# Shaping a nanobody against an archaeal UPF0201 protein

The target was the UPF0201 protein A3K80_07350 from an unclassified member of Candidatus Bathyarchaeota. The site lay mostly on beta strands and their adjoining loops, where hydrophobic and charged side chains sat together.

Target sequence: MEDVTVIVESDILPTEDESKVERAVRNIFPLIEIRLEENNGKIIKGYAKGLKILSELHNLLKRNRIRGAARSIMLRSISASGITVALNKQAAYAGHVSFTTDPNESPLGPIILTIQSPKPQEVIDWLVKPKRQEY

Starting nanobody sequence: QVQLVESGGGLVQPGGSLRLSCAASGFTSSIDLMNWYRQVPGQGLEWVTSIFATGSPNYADSVKGRFTVSRDNPKSTVSLQMNSLKPEDTGVYYCMAIVMHRGVQEHWGQGTQVTVSS

Co-folded model of the target and the binder:
């Protein structure tokens, strides 16, 4: 599992405070190395390798009691580029994890998380344990 | 127009070395992650290695210690040095770029053949 690769991306809209967007990302990924890019607007990007960067996400999925929803979303999101999911930016600023499936759900846009692994189901299982009963 | 072109493949004896190159052109955003994959005969597509825009690499267990990935951002190239090659390393090697910009984009090269045989 040490071959896990994590990339995080979030737009910084002109109406947003850059430091608040950075805080939203760090609330979910505390140790991630953040860089700013300018490409027709400001963008925060974060890179990390290894499961360690996902430890706070793991804890938040448990505390927010959303592990079943997270498992379902992540399993549907597996592709050649890895597991790609979107997190609500405002929830992240408040220290919570909320998945978004509609890119227009928030006017501020999401935090995009990509997790690349040769064994994506093992990463999902590590992040979220199966519930005893799925409907 | 976005393009990835691999080069450096060829025929080599077991224990030999090859250096692959991937040249990127037409990208308007930085490439967040450059990957090498290989299509091994009789098997599916296998991840080999990745390198972040920062130069930090990651390797599959099967190639650790034998392969080294490096990146030259000013030249928009990524190289894969393959040492101590084995017959099991035979395959078509593809580079693949991940760009994270309001979503995930993946772009693939056409591949270069590596053959490890006596």
């Amino acid at each position: 599992m040490e071959d896990v690769t994590v990339i995080v991306e979030s737009d910084i809209l002109p109406t947003e405070d850059e430091s608040k967007v950075e805080r939203a990302v760090r609330n979910i990924f505390p140790l991630i190395e953040i860089r700013l890019e300018e490409n027709n607007g400001k963008i925060i990007k974060g890179y990390a390798k290894g499961l360690k960067i996902l430890s706070e996400l793991h804890n938040l999925l448990k505390r927010n009691r959303i592990r079943g929803a997270a498992r379902s979303i992540m399993l549907r999101s597996i592709s050649a580029s890895g597991i790609t999911v979107a997190l609500n930016k405002q929830a992240a600023y408040a220290g919570h994890v909320s998945f978004t499936t509609d890119p227009n759900e928030s006017p501020l846009g999401p935090i995009i998380l990509t997790i690349q692994s040769p064994k994506p189901q093992e990463v999902i299982d590590w992040l979220v344990k199966p519930k005893r009963q799925e409907y | 127009q976005v393009q990835l072109v691999e080069s450096g493949g060829g025929l080599v004896q077991p224990g030999g070395s090859l250096r692959l190159s991937c040249a990127a052109s037409g990208f308007t955003s930085s490439i967040d992650l450059m990957n090498w994959y290989r299509q091994v005969p009789g098997q599916g597509l296998e991840w080999v290695t990745s390198i972040f825009a920062t130069g930090s690499p990651n390797y599959a267990d099967s190639v650790k210690g034998r392969f080294t990935v490096s990146r030259d951002n000013p030249k928009s190239t990524v190289s894969l040095q393959m040492n101590s090659l084995k017959p099991e390393d035979t395959g078509v090697y593809y580079c693949m770029a991940i760009v994270m910009h309001r979503g995930v984009q993946e772009h693939w090269g056409q591949g270069t053949q590596v053959t490890v045989s006596s």

All structures and binding outcomes here were predicted, and none was measured. Numbering is sequential along each chain rather than by an antibody scheme.

The nanobody's three binding loops, CDR1, CDR2 and CDR3, converged around target Ile7. Each mutant carried substitutions in the binder and was built from the running best, initially the starting design.

## Tryptophan in place of Asp32 and Ser56, glutamine in place of His101

Seemingly, this mutant's predicted affinity was far lower than that of the running best. In CDR1, Asp32 had formed a salt bridge with target Lys45 and a hydrogen bond with target Tyr47. Tryptophan cannot supply that charge, but the mutant could not be placed reliably, and the three effects were inseparable.

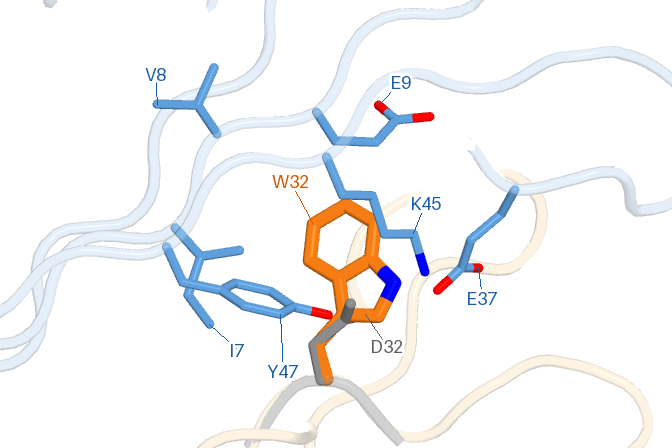
Tryptophan (orange) in place of Asp32 (gray), overlaid on the earlier pose, with target Ile7, Lys45 and Tyr47 (blue). Dashes in these pictures mark polar contacts in a single prediction; the text follows the consensus of the predictions, so the two can differ.

## Tryptophan in place of Leu33, glutamate in place of Ser56, leucine in place of Tyr59

Due to these substitutions, the modelled interaction was severely undermined. Glu56 in CDR2 gained a salt bridge with target Lys49, while Trp33 in CDR1 traded target Thr5 for Thr114 and Gln116. However, binder Ser30 and Asp32 lost their hydrogen bonds to target Glu37 and Tyr47, suggesting that the bulky ring displaced CDR1.

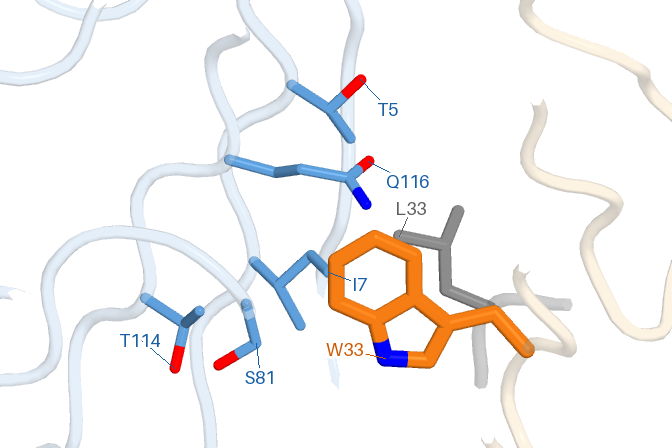
Tryptophan in place of Leu33, with target Thr5, Ile7, Thr114 and Gln116.

## Serine in place of Thr28, alanine in place of Ser50, isoleucine in place of Thr54

According to the prediction, this mutant bound far worse than the running best. Lacking a hydroxyl, Ala50 lost the hydrogen bond to target Gln116, and CDR2 positions 53 and 54 no longer rested against target Tyr47. Either loss could have mattered.

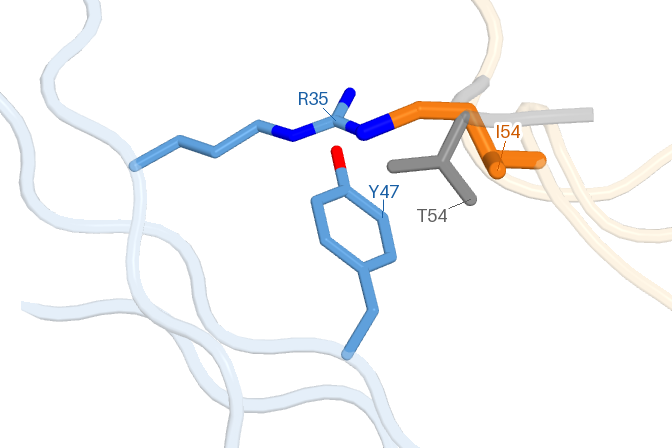
Isoleucine in place of Thr54, with target Arg35 and Tyr47.

## Tyrosine in place of Arg102

Tyrosine here was predicted to be a major setback. In CDR3, Arg102 had made a salt bridge with target Asp11 and a backbone hydrogen bond to target Glu9. Neutral tyrosine kept neither and only grazed Asp11, so the charge pair probably helped anchor the loop.

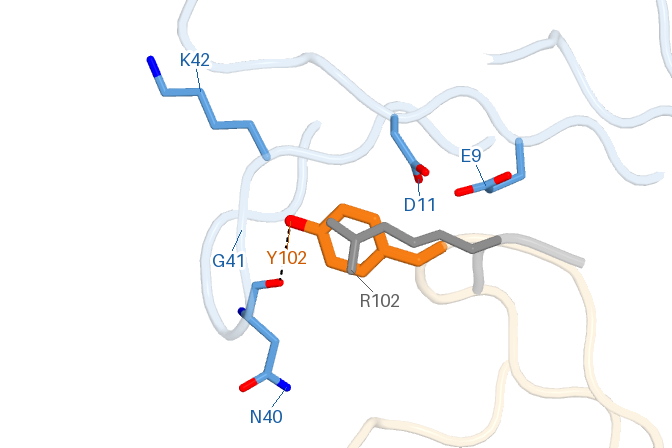
Tyrosine in place of Arg102, with target Glu9, Asp11 and Asn40.

## Glutamate in place of Ile98

Introducing this glutamate into CDR3 sharply decreased the computed affinity. Ile98 had made only glancing contacts, whereas Glu98 hydrogen-bonded to target Gln116. Yet binder Leu33 came away from target Thr5 and Ile7, and binder Trp47 from target Pro118. The new bond apparently could not repay the lost packing.

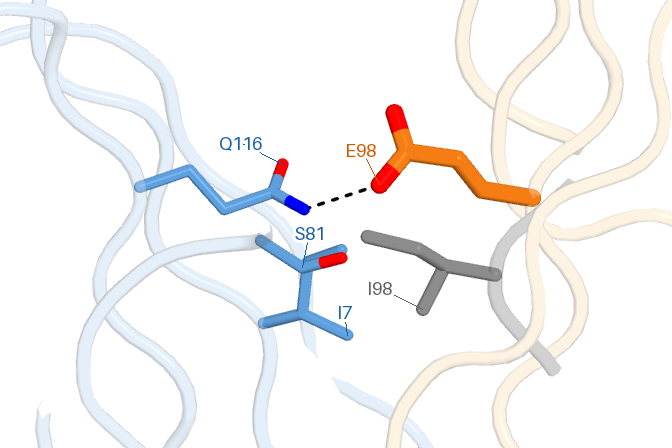
Glutamate in place of Ile98, with target Ile7, Ser81 and Gln116.

## Tyrosine in place of Asp32, aspartate in place of Asn35

This mutant's modelled affinity seemed far below that of the running best, and its position was uncertain. The pair removed the charge facing target Lys45 and put an acid where binder Asn35 had hydrogen-bonded to target Gln116, plausibly upsetting both CDR1 contacts.

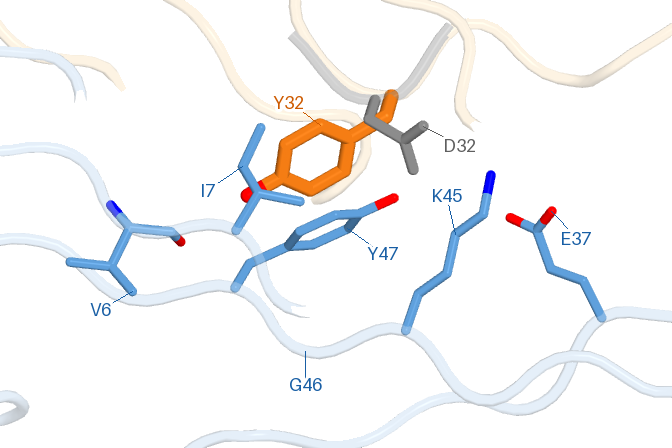
Tyrosine in place of Asp32, overlaid on the earlier pose, with target Glu37, Lys45 and Tyr47.

## Phenylalanine in place of Met100, arginine in place of His101

With these CDR3 substitutions, the predicted interaction was greatly weakened. Met100 had nestled among target Ile7, Glu9, Ile112 and Thr114, and His101 against target Asn39 and Ile43. A rigid ring or a long cation may have fitted poorly, though no dependable complex emerged to show it.

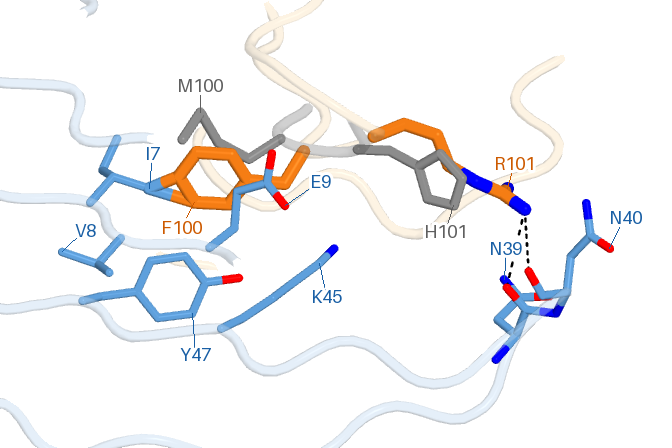
Phenylalanine in place of Met100 and arginine in place of His101, with target Ile7, Glu9, Asn39 and Lys45.

## Glycine in place of Thr54, leucine in place of Arg102

The prediction had this mutant binding far worse, with no settled arrangement. Glycine removed the side chain that had touched target Tyr47. Leucine, like tyrosine earlier, could not pair with target Asp11, again suggesting a need for positive charge there.

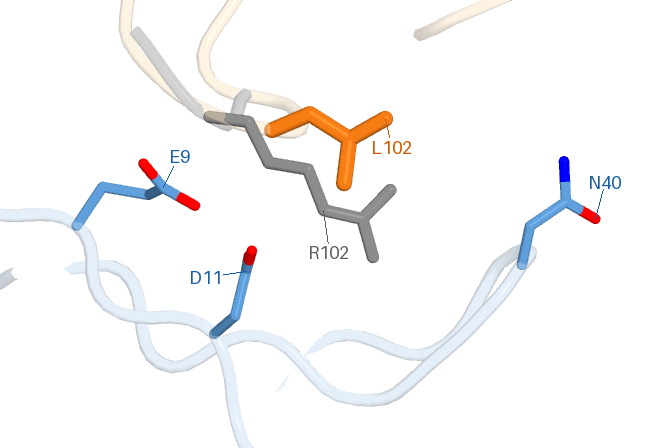
Leucine in place of Arg102, with target Glu9, Asp11 and Asn40.

## Valine in place of Asn58

Valine here was likely a large setback, and the model could not position the mutant convincingly. In CDR2, Asn58 had hydrogen-bonded to target Thr5 and leaned on target Lys49. Valine's branched, nonpolar side chain cannot make that bond, which may explain the result.

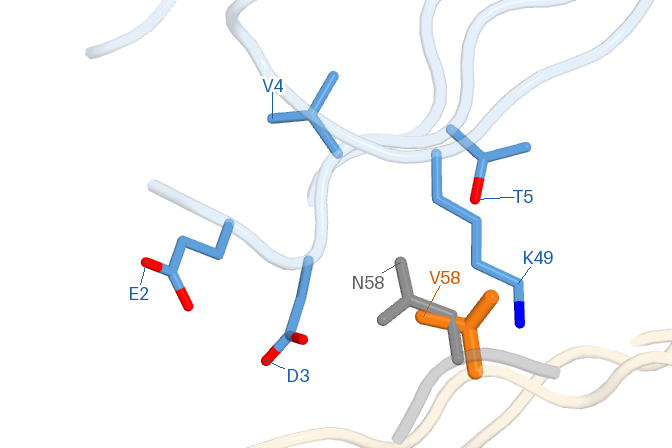
Valine in place of Asn58, with target Asp3, Thr5 and Lys49.

## Aspartate in place of Asn58, arginine in place of His101, glycine in place of Glu106

Introducing this trio greatly decreased the expected affinity and left no trustworthy pose. Aspartate, like valine, lacks asparagine's side-chain hydrogen-bond donor, and glycine removed the carboxylate of Glu106, a partner of target Ser81. Arg101 had again appeared only in company, so its own effect stayed unknown.

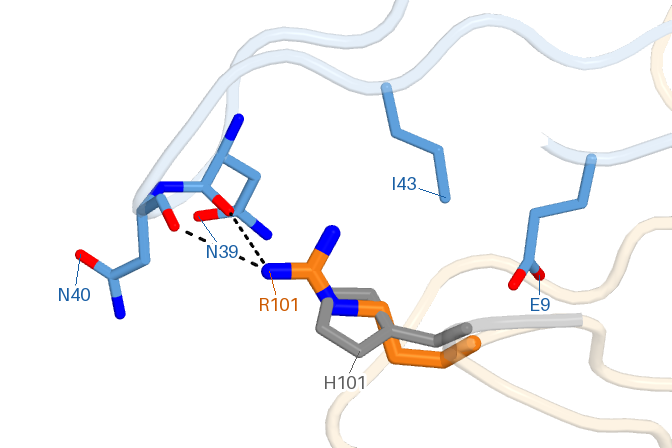
Arginine in place of His101, with target Glu9, Asn39, Asn40 and Ile43.

## Valine in place of Met100

Seemingly, the valine mutant's predicted affinity was higher, and it became the running best. Val100 kept the backbone hydrogen bond to target Lys45 and the contacts with target Ile7 and Glu9, now lying against Lys45 rather than Ile112 and Thr114. A compact, beta-branched residue favors an extended backbone, which may have suited this strand surface.

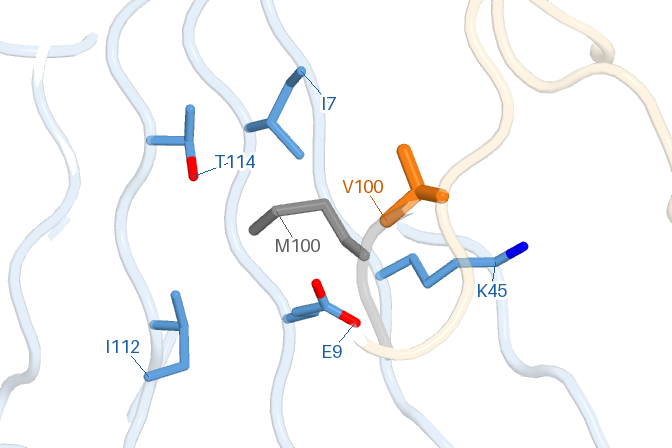
Valine in place of Met100, with target Ile7, Glu9, Lys45, Ile112 and Thr114.

## Leucine in place of Phe52, tyrosine in place of Gln105

Due to this pair, the modelled interaction was reinforced, and both substitutions joined Val100 in the running best. Just beforehand, Phe52 in CDR2 had touched target Glu33, Tyr47 and Ala48; Leu52 settled onto target Thr5, Ile7 and Tyr47. Binder Leu33 and Trp47 also regained contact with target Thr5 and Pro118, respectively. Position 105 made no lasting target contact in either form, so leucine's fit was the likelier cause, although it was never tested alone.

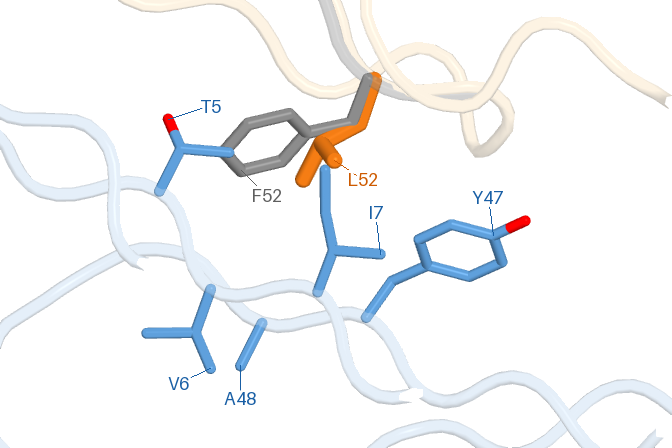
Leucine in place of Phe52, with the old binder overlaid on the new pose beside target Thr5, Ile7 and Tyr47.

## Alanine in place of Pro57

According to the prediction, the alanine mutant bound about as well as the running best, and it was not carried forward. Both residues hydrogen-bonded to target Lys49 through the CDR2 backbone, which probably made the proline ring dispensable.

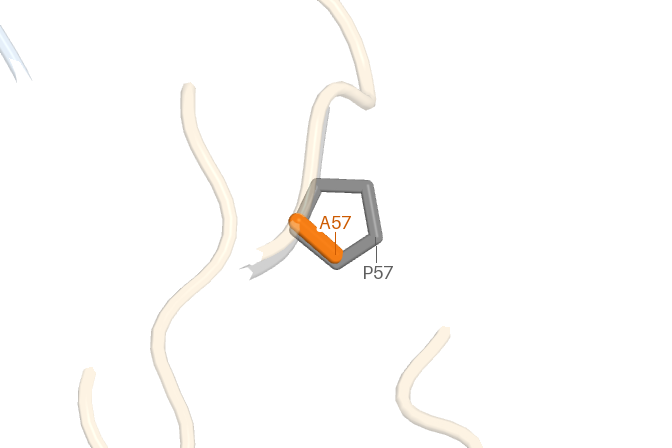
Alanine in place of Pro57, with no target residue near enough to be drawn.

## Aspartate in place of Ser29, leucine in place of Asp32, threonine in place of Val100

This combination was predicted to be a severe setback and gave no reliable complex. Leu32 could not form the salt bridge with target Lys45, Thr100 put a hydroxyl where valine had met target Ile7 and Ile112, and Asp29 replaced a hydrogen-bond partner of target Asn39. Any of these might have contributed.

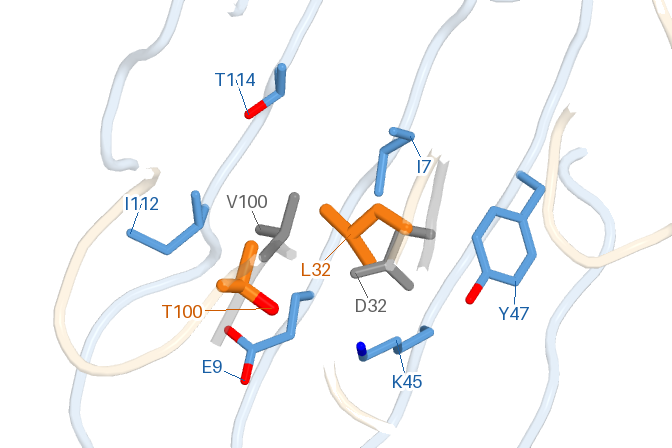
Leucine in place of Asp32 and threonine in place of Val100, overlaid on the earlier pose, with target Ile7, Lys45, Tyr47 and Ile112.

## Glycine in place of Ser29, proline in place of Ser50, lysine in place of Ile98

Introducing these substitutions steeply decreased the computed affinity and left the binder's placement unresolved. Proline may have distorted its strand, and Gly29 lacked a hydroxyl to offer target Asn39. Lysine, like glutamate earlier, brought charge to position 98, where isoleucine had been resting on target Ser81.

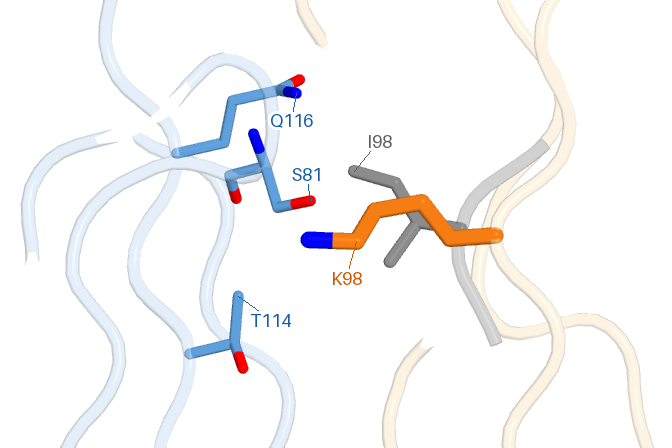
Lysine in place of Ile98, overlaid on the earlier pose, with target Ser81, Thr114 and Gln116.

## Threonine in place of Ser30, isoleucine in place of Thr54, aspartate in place of Glu106

This mutant's predicted affinity appeared higher than that of the running best, and all three substitutions were kept. Thr30 still hydrogen-bonded to target Glu37, Asp106 still bonded to target Ser81, and Ile54 lay against target Glu33, Arg35 and Tyr47, as threonine had. Such similar contacts did not explain the gain. Ile54 had earlier belonged to a much poorer mutant, so its companions or the background probably mattered.

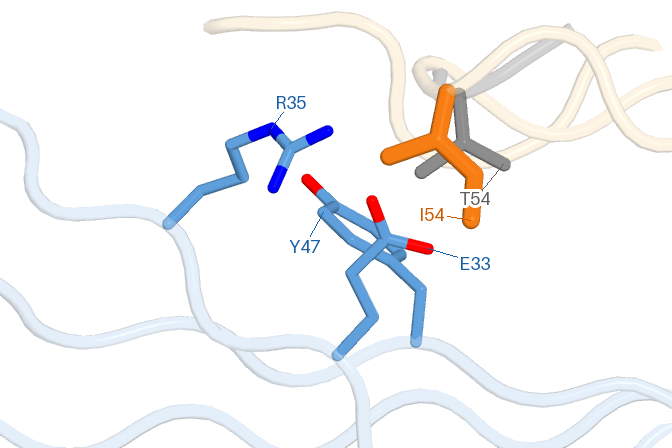
Isoleucine in place of Thr54, with target Glu33, Arg35 and Tyr47.

## The resulting design and its lessons

The overall best carried Thr30, Leu52, Ile54, Val100, Tyr105 and Asp106, and was predicted to bind far better than the starting nanobody, through a confidently modelled interface.

Final sequence: QVQLVESGGGLVQPGGSLRLSCAASGFTSTIDLMNWYRQVPGQGLEWVTSILAIGSPNYADSVKGRFTVSRDNPKSTVSLQMNSLKPEDTGVYYCMAIVVHRGVYDHWGQGTQVTVSS

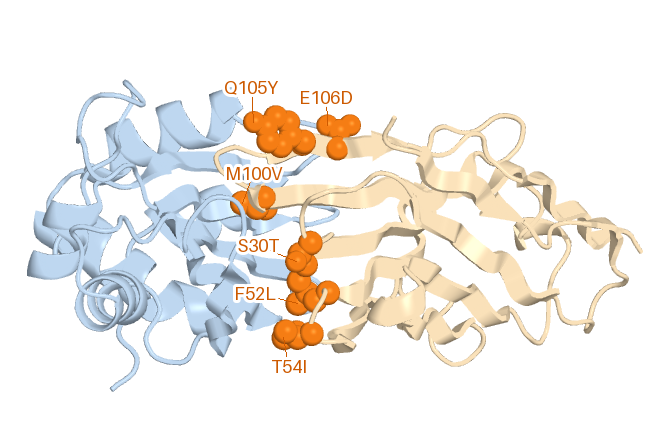
The final complex, with the target pale blue, the binder pale orange and the side chains that differ from the start as orange spheres.

The predictions favored modest aliphatic side chains around target Ile7: valine at binder position 100 and, less certainly, leucine at 33 and 52. Around these they favored matched polar partners, with binder Arg102 facing target Asp11, binder Asn58 facing target Thr5, and binder Asp32 facing target Lys45 and Tyr47, although Asp32 was only ever changed alongside other residues. Binder position 57 worked through its backbone and accepted proline or alanine.

The changes to avoid, by these predictions, were removing those polar partners, putting charge at binder position 98 and, on the evidence of combined substitutions, placing large aromatic rings at binder positions 32, 33 or 100.